The target is a LysR family transcriptional regulator from Hyphomicrobiales, possibly just one domain of it.

Target sequence: MDAEALNTFLTVYRQRGFSNAARVLNRTQPAISHRISLLEQELGIPLFERMSTGIALSQAGRVLLPYP

Starting nanobody, numbered sequentially along the chain: QVQLVESGGGSVQAGGSLRLSCAASGNTFIVKVFGWFRQAPGKEREGVAALVTGNGKTYYADSVKGRFTVSLDNAKNTVYLQMNSLKPEDTALYYCAASLYPGRGKLGSEDSMDYWGQGTQVTVSA

Predicted starting complex, target first:
Amino acid sequence: MDAEALNTFLTVYRQRGFSNAARVLNRTQPAISHRISLLEQELGIPLFERMSTGIALSQAGRVLLPYP
Amino acid sequence: QVQLVESGGGSVQAGGSLRLSCAASGNTFIVKVFGWFRQAPGKEREGVAALVTGNGKTYYADSVKGRFTVSLDNAKNTVYLQMNSLKPEDTALYYCAASLYPGRGKLGSEDSMDYWGQGTQVTVSA
């Protein structure tokens, strides 16, 4: 997993959505969605869950969060 | 690029049925979720049904469970919404949507969808 994939993941988490992350990263939303999908395939774990209010970090995805 | 074109909308009396179609074209093999949304006059657009392409799992809004069925014909790249026992409150503009990210659990919000169709009108008269 490269640093750009991790940065994309963290941006989606911090911005609470693919649309917001796309805006911040100056990318299209489909590009962000696809990058996260590929990252999930590489890791074999779900990173986010779909909620009625948006995208939320899955319990398994917490392993990618940095610690202070 | 993914393009989505809905069809099958129309007018029907309460208790009737309609089947909506959503033809997907372009780079469709990377689509991970198809969803149906609807927007009634004066209301926010809401999720109705979703289908995860990888495992075929489906999700429905409580208001349509037992009456609506979402399905996918992979050979035709076409998603269907079978709507039975229609009620006047089902009257809305129905949208097909697609996401390149599979996710888990629920219908999701419209923010989670990457591509949208133009919508097809469904009108249910009393």
């Amino acid at each position: 997993m490269d640093a750009e994939a991790l940065n994309t993941f963290l941006t989606v988490y911090r911005q609470r959505g693919f649309s917001n992350a796309a805006r911040v990263l100056n990318r299209t939303q489909p590009a962000i969605s696809h990058r996260i999908s590929l990252l999930e395939q590489e890791l074999g774990i779900p990173l986010f869950e779909r909620m009625s209010t948006g995208i939320a970090l899955s319990q398994a995805g917490r392993v990618l969060l940095p610690y202070p | 690029q993914v393009q989505l074109v809905e069809s099958g909308g129309g007018s029907v009396q309460a208790g009737g049925s309609l089947r909506l179609s959503c033809a997907a074209s372009g780079n469709t093999f990377i689509v991970k979720v198809f969803g149906w949304f609807r927007q009634a006059p004066g209301k926010e657009r809401e999720g109705v049904a979703a289908l995860v392409t990888g495992n075929g799992k489906t999700y429905y809004a409580d208001s349509v469970k037992g009456r609506f069925t979402v399905s996918l014909d992979n050979a035709k790249n076409t998603v269907y919404l079978q709507m039975n026992s229609l009620k006047p409150e089902d009257t809305a503009l129905y949208y097909c949507a697609a996401s390149l990210y599979p996710g888990r659990g629920k219908l999701g919000s419209e923010d989670s969808m990457d591509y949208w169709g133009q919508g097809t009108q469904v009108t249910v008269s009393a």

All structures and effects on binding described here come from computation, and none has been measured.

What happens when the nanobody receives the replacements S99W and M113Y, both in CDR3? The pair is predicted to be severely damaging, and the starting design remains the running best. S99 had a hydrogen bond to the target's R50, while M113 bonded to the target's Q29 through its backbone. The variant cannot be placed reliably. Tryptophan may be too large for the serine's site, though neither replacement is tested alone.

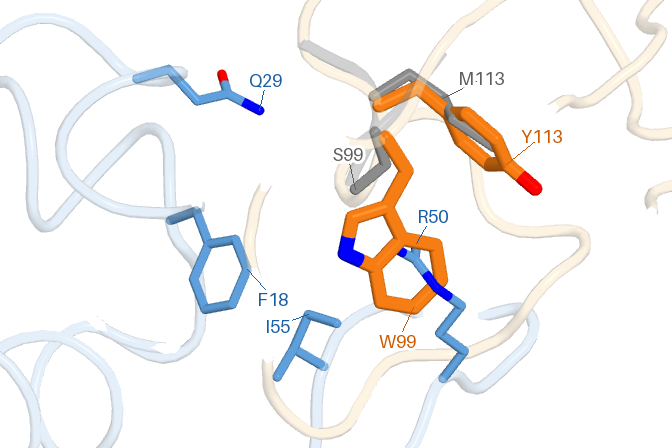
S99W and M113Y overlaid on the earlier pose near target Q29 and R50, with old side chains gray, new ones orange and target residues blue. Only one of the repeated predictions is pictured each time, with dashes for its possible hydrogen bonds; the text goes by what most predictions agree on, which may be fewer bonds.

How do P102Q and R104T, further along CDR3, fare? This variant is more likely to bind, by the model, and becomes the running best. Q102 keeps the proline's backbone hydrogen bond to target R50. T104 retains the arginine's contact with target P46 and its backbone pairing with R50, and adds a backbone bond with target F48. The binder's I30 also settles against target H34. Threonine favors extended backbones and may help the loop lie along the target's strand, but the credit belongs to the pair.

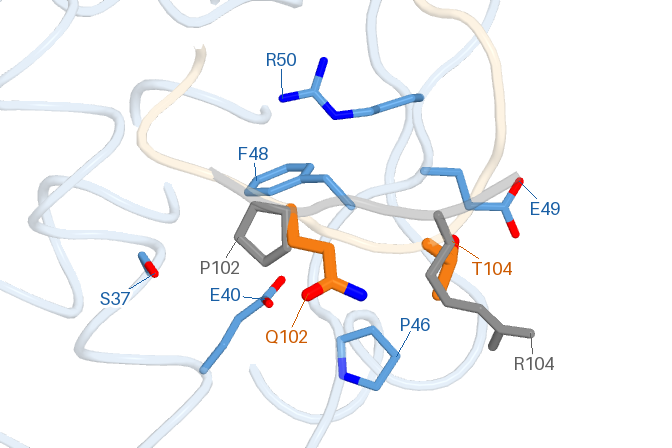
P102Q and R104T beside target P46, F48 and R50.

What about K32Y in CDR1 together with T104K? They are predicted to be very damaging and are dropped. K32 only grazed target S37 and Q41, whereas T104 paired with the target's strand at F48 and R50. No dependable complex emerges, so it is unclear whether the new ring or the long, charged lysine is responsible.

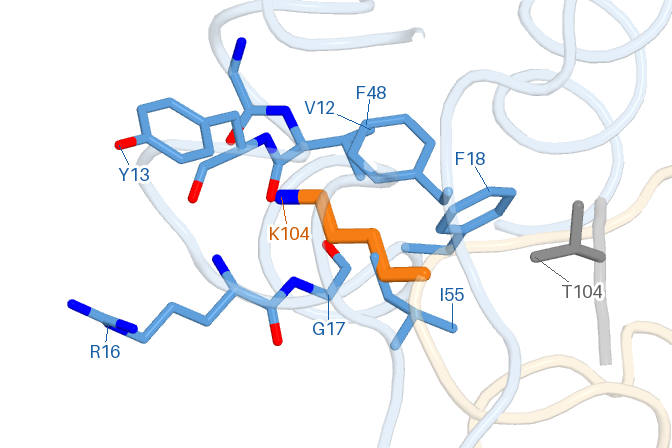
T104K superimposed on the earlier pose, with target F18, F48 and I55.

What follows from Y101I and L107M in CDR3? By the model, the variant is much less likely to bind, and its position on the target is uncertain. Y101 lay against target F18, S33, I36, S37, E40 and F48, and hydrogen bonded to E40 and the backbone of F48. Isoleucine has neither the ring nor the hydroxyl for that job. L107 merely brushed target R50, making the tyrosine the likelier loss.

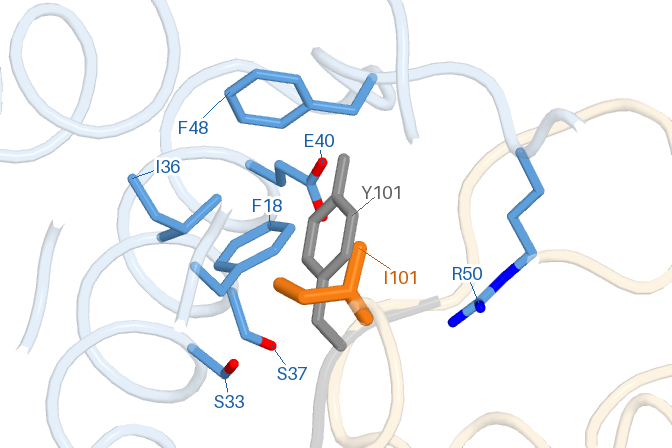
Y101I among target F18, I36, E40 and F48.

And if the round combines Y101N with G105S? The result is predicted to be heavily damaging, with no trustworthy arrangement of the chains. Asparagine can form hydrogen bonds but probably cannot span the tyrosine's site from target F18 to E40. G105 had little contact with target R50, although adding a side chain there could restrict the loop.

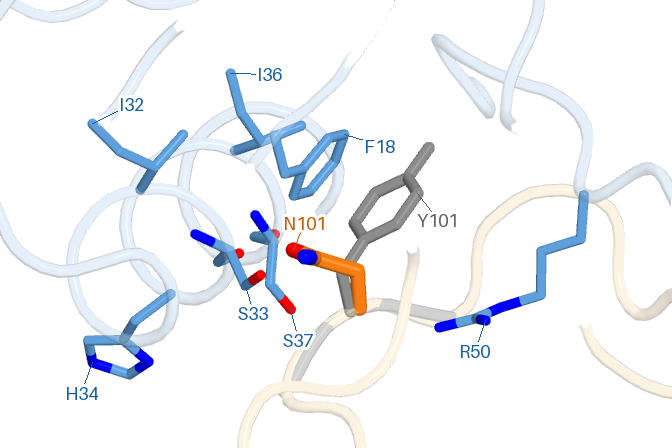
Y101N set on the earlier pose near target F18, S33 and I36.

How does the binder respond to K32Y with Y101F? It becomes far less likely to bind, by the model, and no pose is convincing. Phenylalanine keeps the ring but lacks the hydroxyl that can bond to target E40 and the F48 backbone. That loss may matter, but K32Y also appeared in an earlier setback and could be the cause.

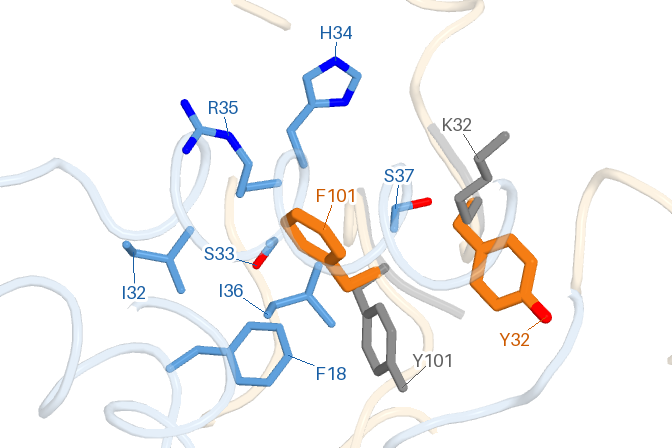
Y101F and K32Y overlaid on the earlier pose near target F18, S33 and S37.

What comes of pairing K32S with S109V? The prediction is that they are strongly damaging, leaving the complex unresolved. In CDR3, S109 paired its backbone with target M51 and rested against S52. A branched, nonpolar valine may fit this target loop poorly. The slight contacts of K32 say little about what shortening it does.

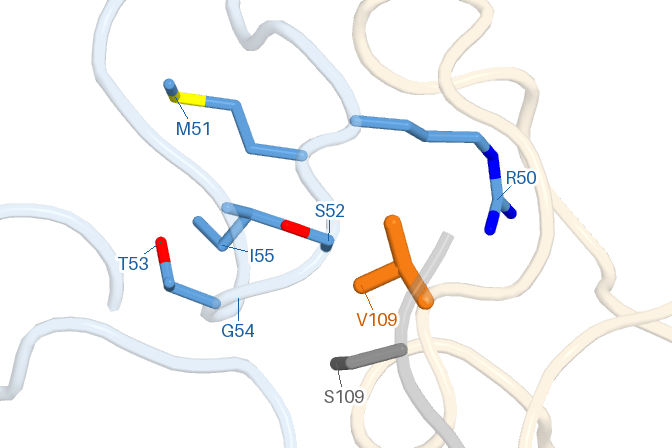
S109V placed on the earlier pose beside target M51, S52 and T53.

What do D111T and M113W do in CDR3? They are predicted to be tolerated, with about no change, and are not carried forward. Both positions keep their backbone hydrogen bonds to target Q29, which may explain why such different side chains fit. Elsewhere, the binder's T104 gains a bond to the target F48 backbone and S112 meets target I55, without a net benefit.

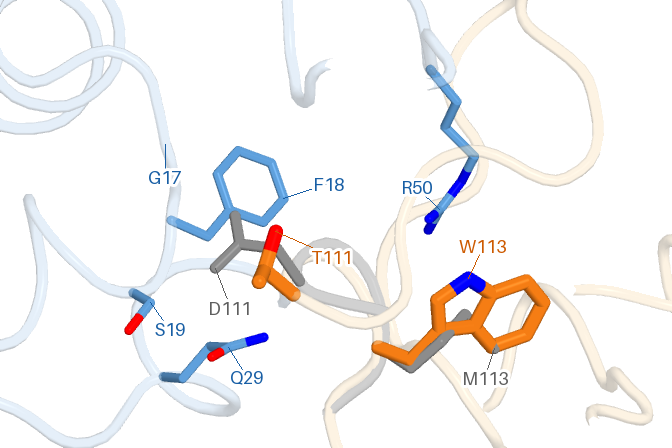
D111T and M113W near target F18, S19 and Q29.

Where do Y101G and G105N leave the design? It is much less likely to bind, by the model, and has no credible placement. Glycine removes the whole side chain that lay between the target's helices and strand. Asparagine at 105 also adds bulk where glycine only skimmed target R50, so the effects cannot be separated.

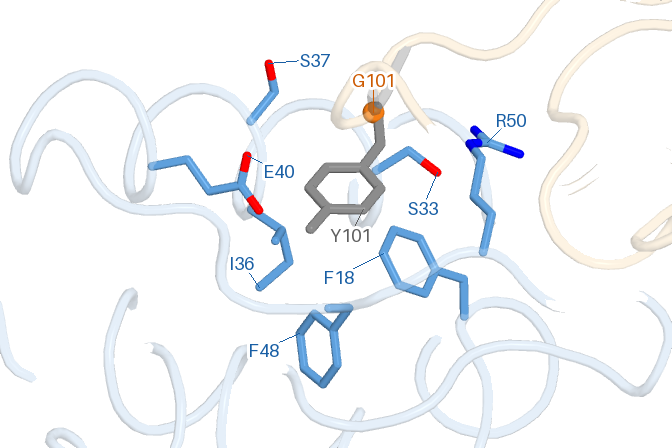
Y101G on the earlier pose, surrounded by target F18, I36, E40 and F48.

What is the effect of T104Y with S109L? Together they are predicted to be severely damaging. Both original residues were small and paired backbone to backbone with the target, T104 with F48 and R50, and S109 with M51. Larger side chains might disturb that close approach, but the modelled complex is too uncertain to show it.

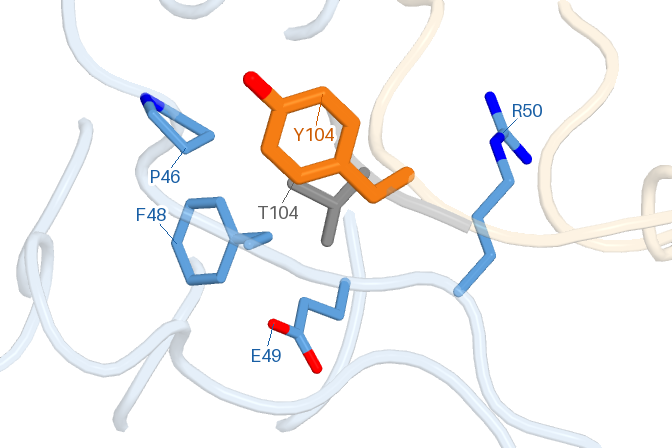
T104Y beside target P46, F48, E49 and R50.

How do the CDR3 replacements L100V and L107V turn out? The model makes this variant far less likely to bind and finds no firm pose. L100 lay along a target helix at P30, S33 and H34, with a backbone bond to S37. The shorter valine may not reach that surface. L107 scarcely met the target, though it could help shape the loop.

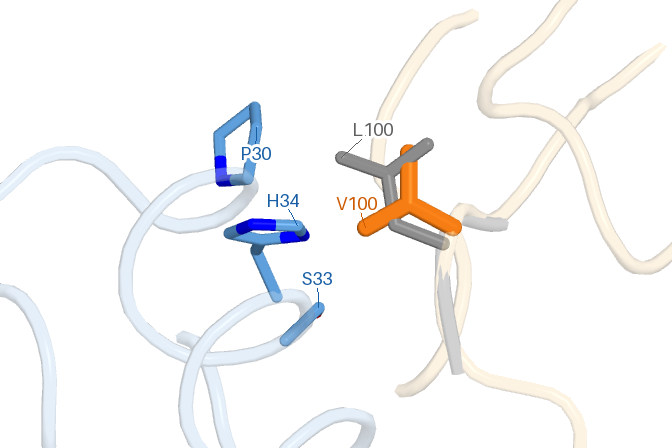
L100V facing target P30, S33 and H34.

What if S112T and D114T are made together in CDR3? This round is predicted to be very damaging, and the docking is unreliable. S112 bonded to target R50 through both side chain and backbone, while D114 bonded to target Q29 and S33 and lay against P30. Threonine adds a branch at 112 and removes the carboxylate at 114, and either could upset these polar contacts.

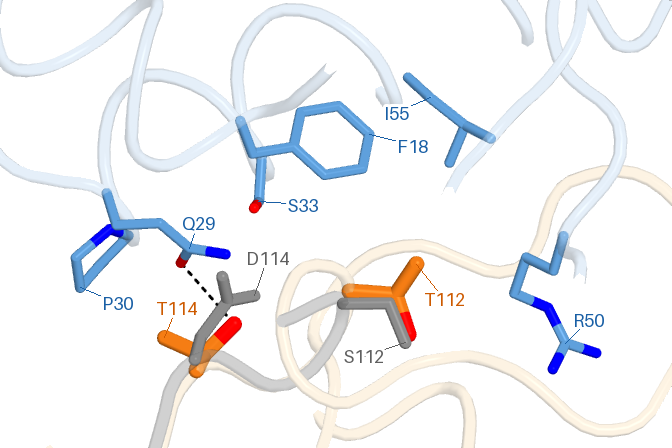
D114T and S112T near target Q29, P30, S33 and R50.

What is the outcome of Y101D with S112A? Binding is much less likely, by the model, with no well-defined complex. Aspartate puts a negative charge into a partly hydrophobic site that also holds the target's acidic E40, a plausible mismatch. Alanine removes the hydroxyl with which S112 bonded to target R50, but its share of the harm is unknown.

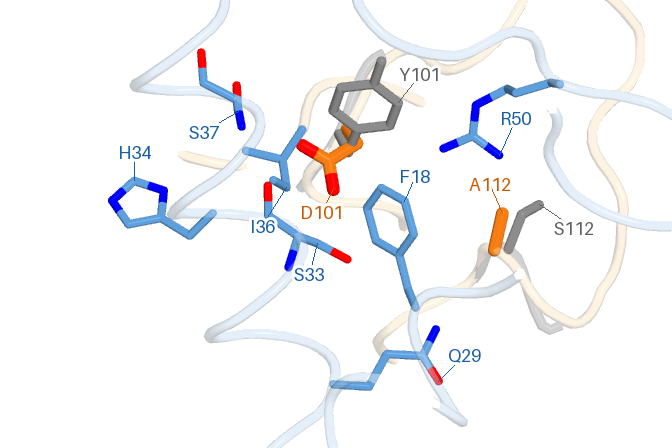
Y101D and S112A superimposed on the earlier pose near target F18, I36 and R50.

What happens with S99K alongside Y101F? The combination is predicted to be heavily damaging and yields no dependable pose. Lysine brings a long, positive side chain to where serine bonded with the target's positive R50. Phenylalanine again lacks the tyrosine's hydroxyl, and again its partner replacement prevents a separate verdict.

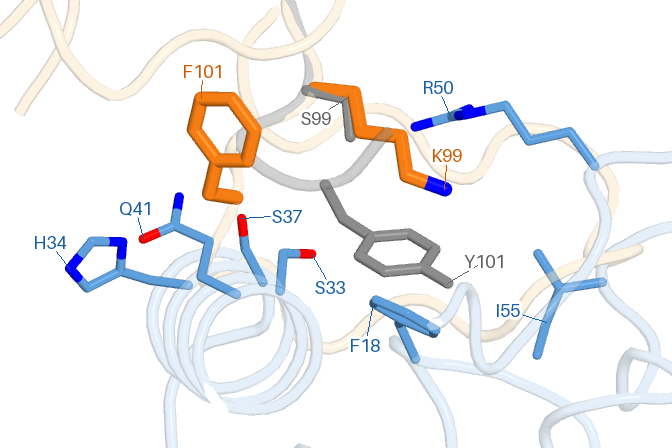
Y101F and S99K overlaid on the earlier pose near target F18, S37 and R50.

How does CDR3 take K106G with M113Y? The pair is predicted to be advantageous and joins the running best. G106 only grazes target R50, as the lysine did, and Y113 keeps the backbone bond to target Q29, so the contacts do not explain the gain. Removing a positive charge near R50 may help. Since M113Y is accommodated here, S99W looks the likelier problem in the first round.

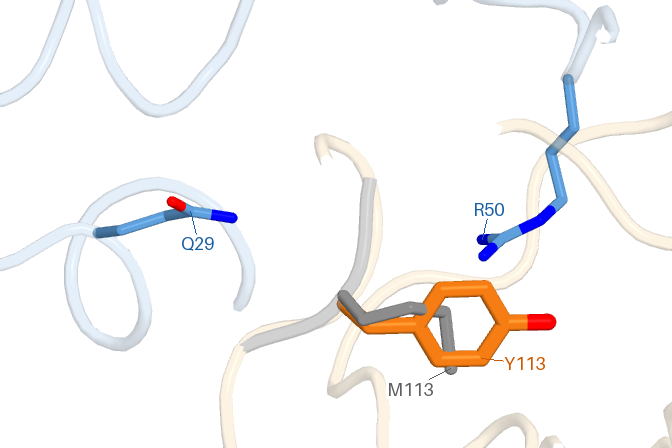
M113Y beside target Q29 and R50.

What about I30M in CDR1 with Y101T? The variant is less likely to bind, by the model, and is set aside. M30 makes fuller contact with target H34 than the isoleucine did. T101 still touches target F18, S33 and I36 and keeps the backbone bond to R50, but loses S37, E40 and F48. The binder's T104 and D111 gain contacts with target E49 and F18 respectively. A pose can thus survive without the tyrosine, though the new contacts apparently do not make up for its reach.

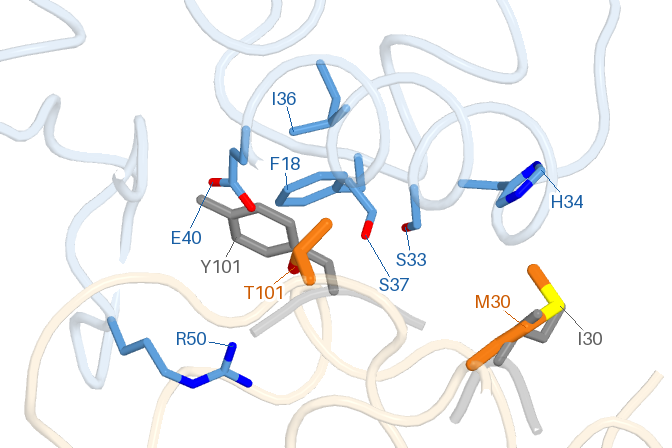
Y101T and I30M near target F18, S33, H34 and I36.

What results from S109N and S112G? By the model, this design is more likely to bind, and it takes over as the running best. Position 109 trades its backbone pairing with target M51 for a hydrogen bond to the backbone of target T53. Position 112 now bonds to target R50 through its backbone instead of a hydroxyl. The binder's G106 also pairs with the R50 backbone, and D114 rests against target Q29. Glycine may let the loop settle more closely while asparagine reaches T53, but neither is tested alone.

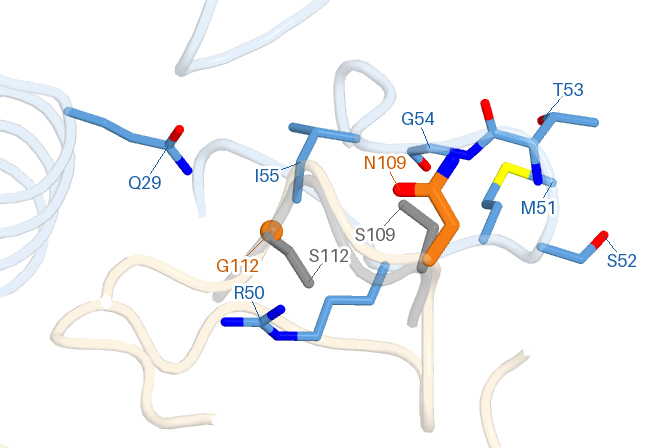
S109N and S112G near target R50, M51 and T53.

How do T104I and Y115E in CDR3 perform? They are predicted to be strongly damaging, and the binder's placement becomes doubtful. Isoleucine keeps the threonine's branching but is larger and has no hydroxyl, which may hinder pairing with target F48 and R50. Glutamate removes the ring that rested on target P30.

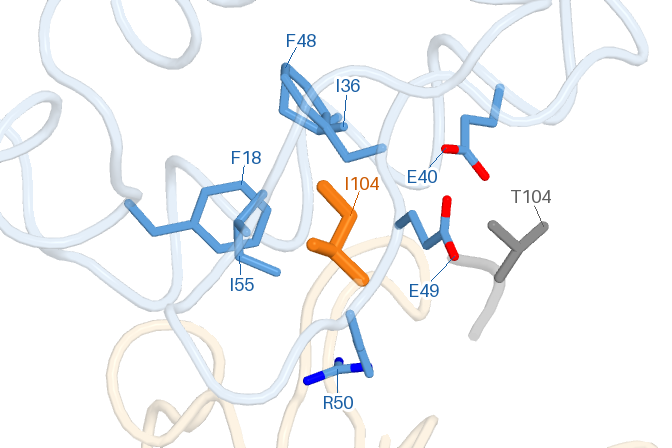
T104I set on the earlier pose near target F48, E49 and R50.

What does Y101N do in combination with G112Y? It leaves the design far less likely to bind, by the model, with no reliable pose. Asparagine again gives up the tyrosine's broad contact surface, while a large ring at 112 may crowd the spot where glycine's backbone met target R50.

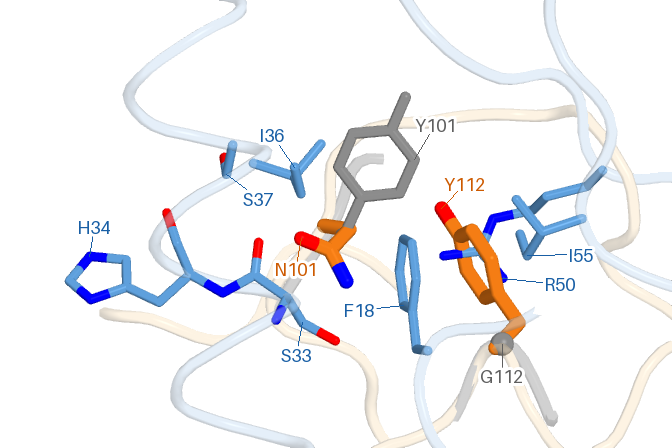
Y101N and G112Y overlaid on the earlier pose near target F18, R50 and I55.

Which design comes out best overall? It carries P102Q, R104T, K106G, S109N, S112G and M113Y, has a confidently modelled interface, and is predicted to be far more likely to bind than the start.

Final sequence: QVQLVESGGGSVQAGGSLRLSCAASGNTFIVKVFGWFRQAPGKEREGVAALVTGNGKTYYADSVKGRFTVSLDNAKNTVYLQMNSLKPEDTALYYCAASLYQGTGGLGNEDGYDYWGQGTQVTVSA

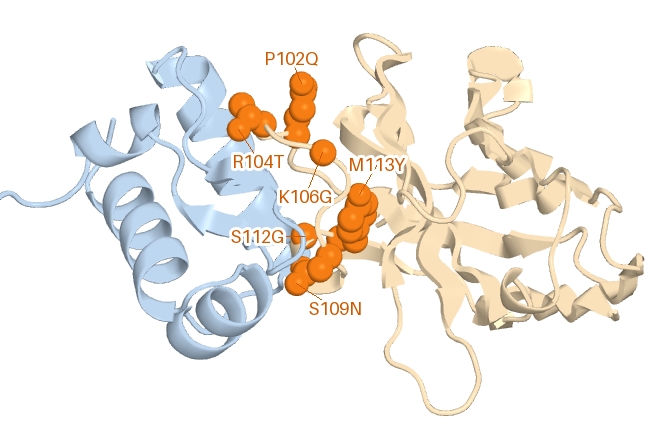
The whole final complex, with the target pale blue, the binder pale orange and the changed side chains as orange spheres.

What does this target want from a binder? The predictions favor a CDR3 that wraps closely around target R50, with serine at 99 and backbone hydrogen bonds from 101, 102, 104, 106 and 112. They favor tyrosine at 101, its ring against target F18, I36 and F48 and its hydroxyl available to E40 and the F48 backbone. L100, D114 and Y115 cover the target helix around P30, with D114 bonding to Q29 and S33.

The preferred combinations have glutamine at 102 with threonine at 104, glycine at 106, and asparagine at 109 with glycine at 112. Position 113 binds through its backbone and accepts large aromatic side chains. The predictions argue against replacing Y101 or K32, adding bulk at 99, 104 or 112, and putting hydrophobic side chains at 109, although all of these lessons come from paired replacements.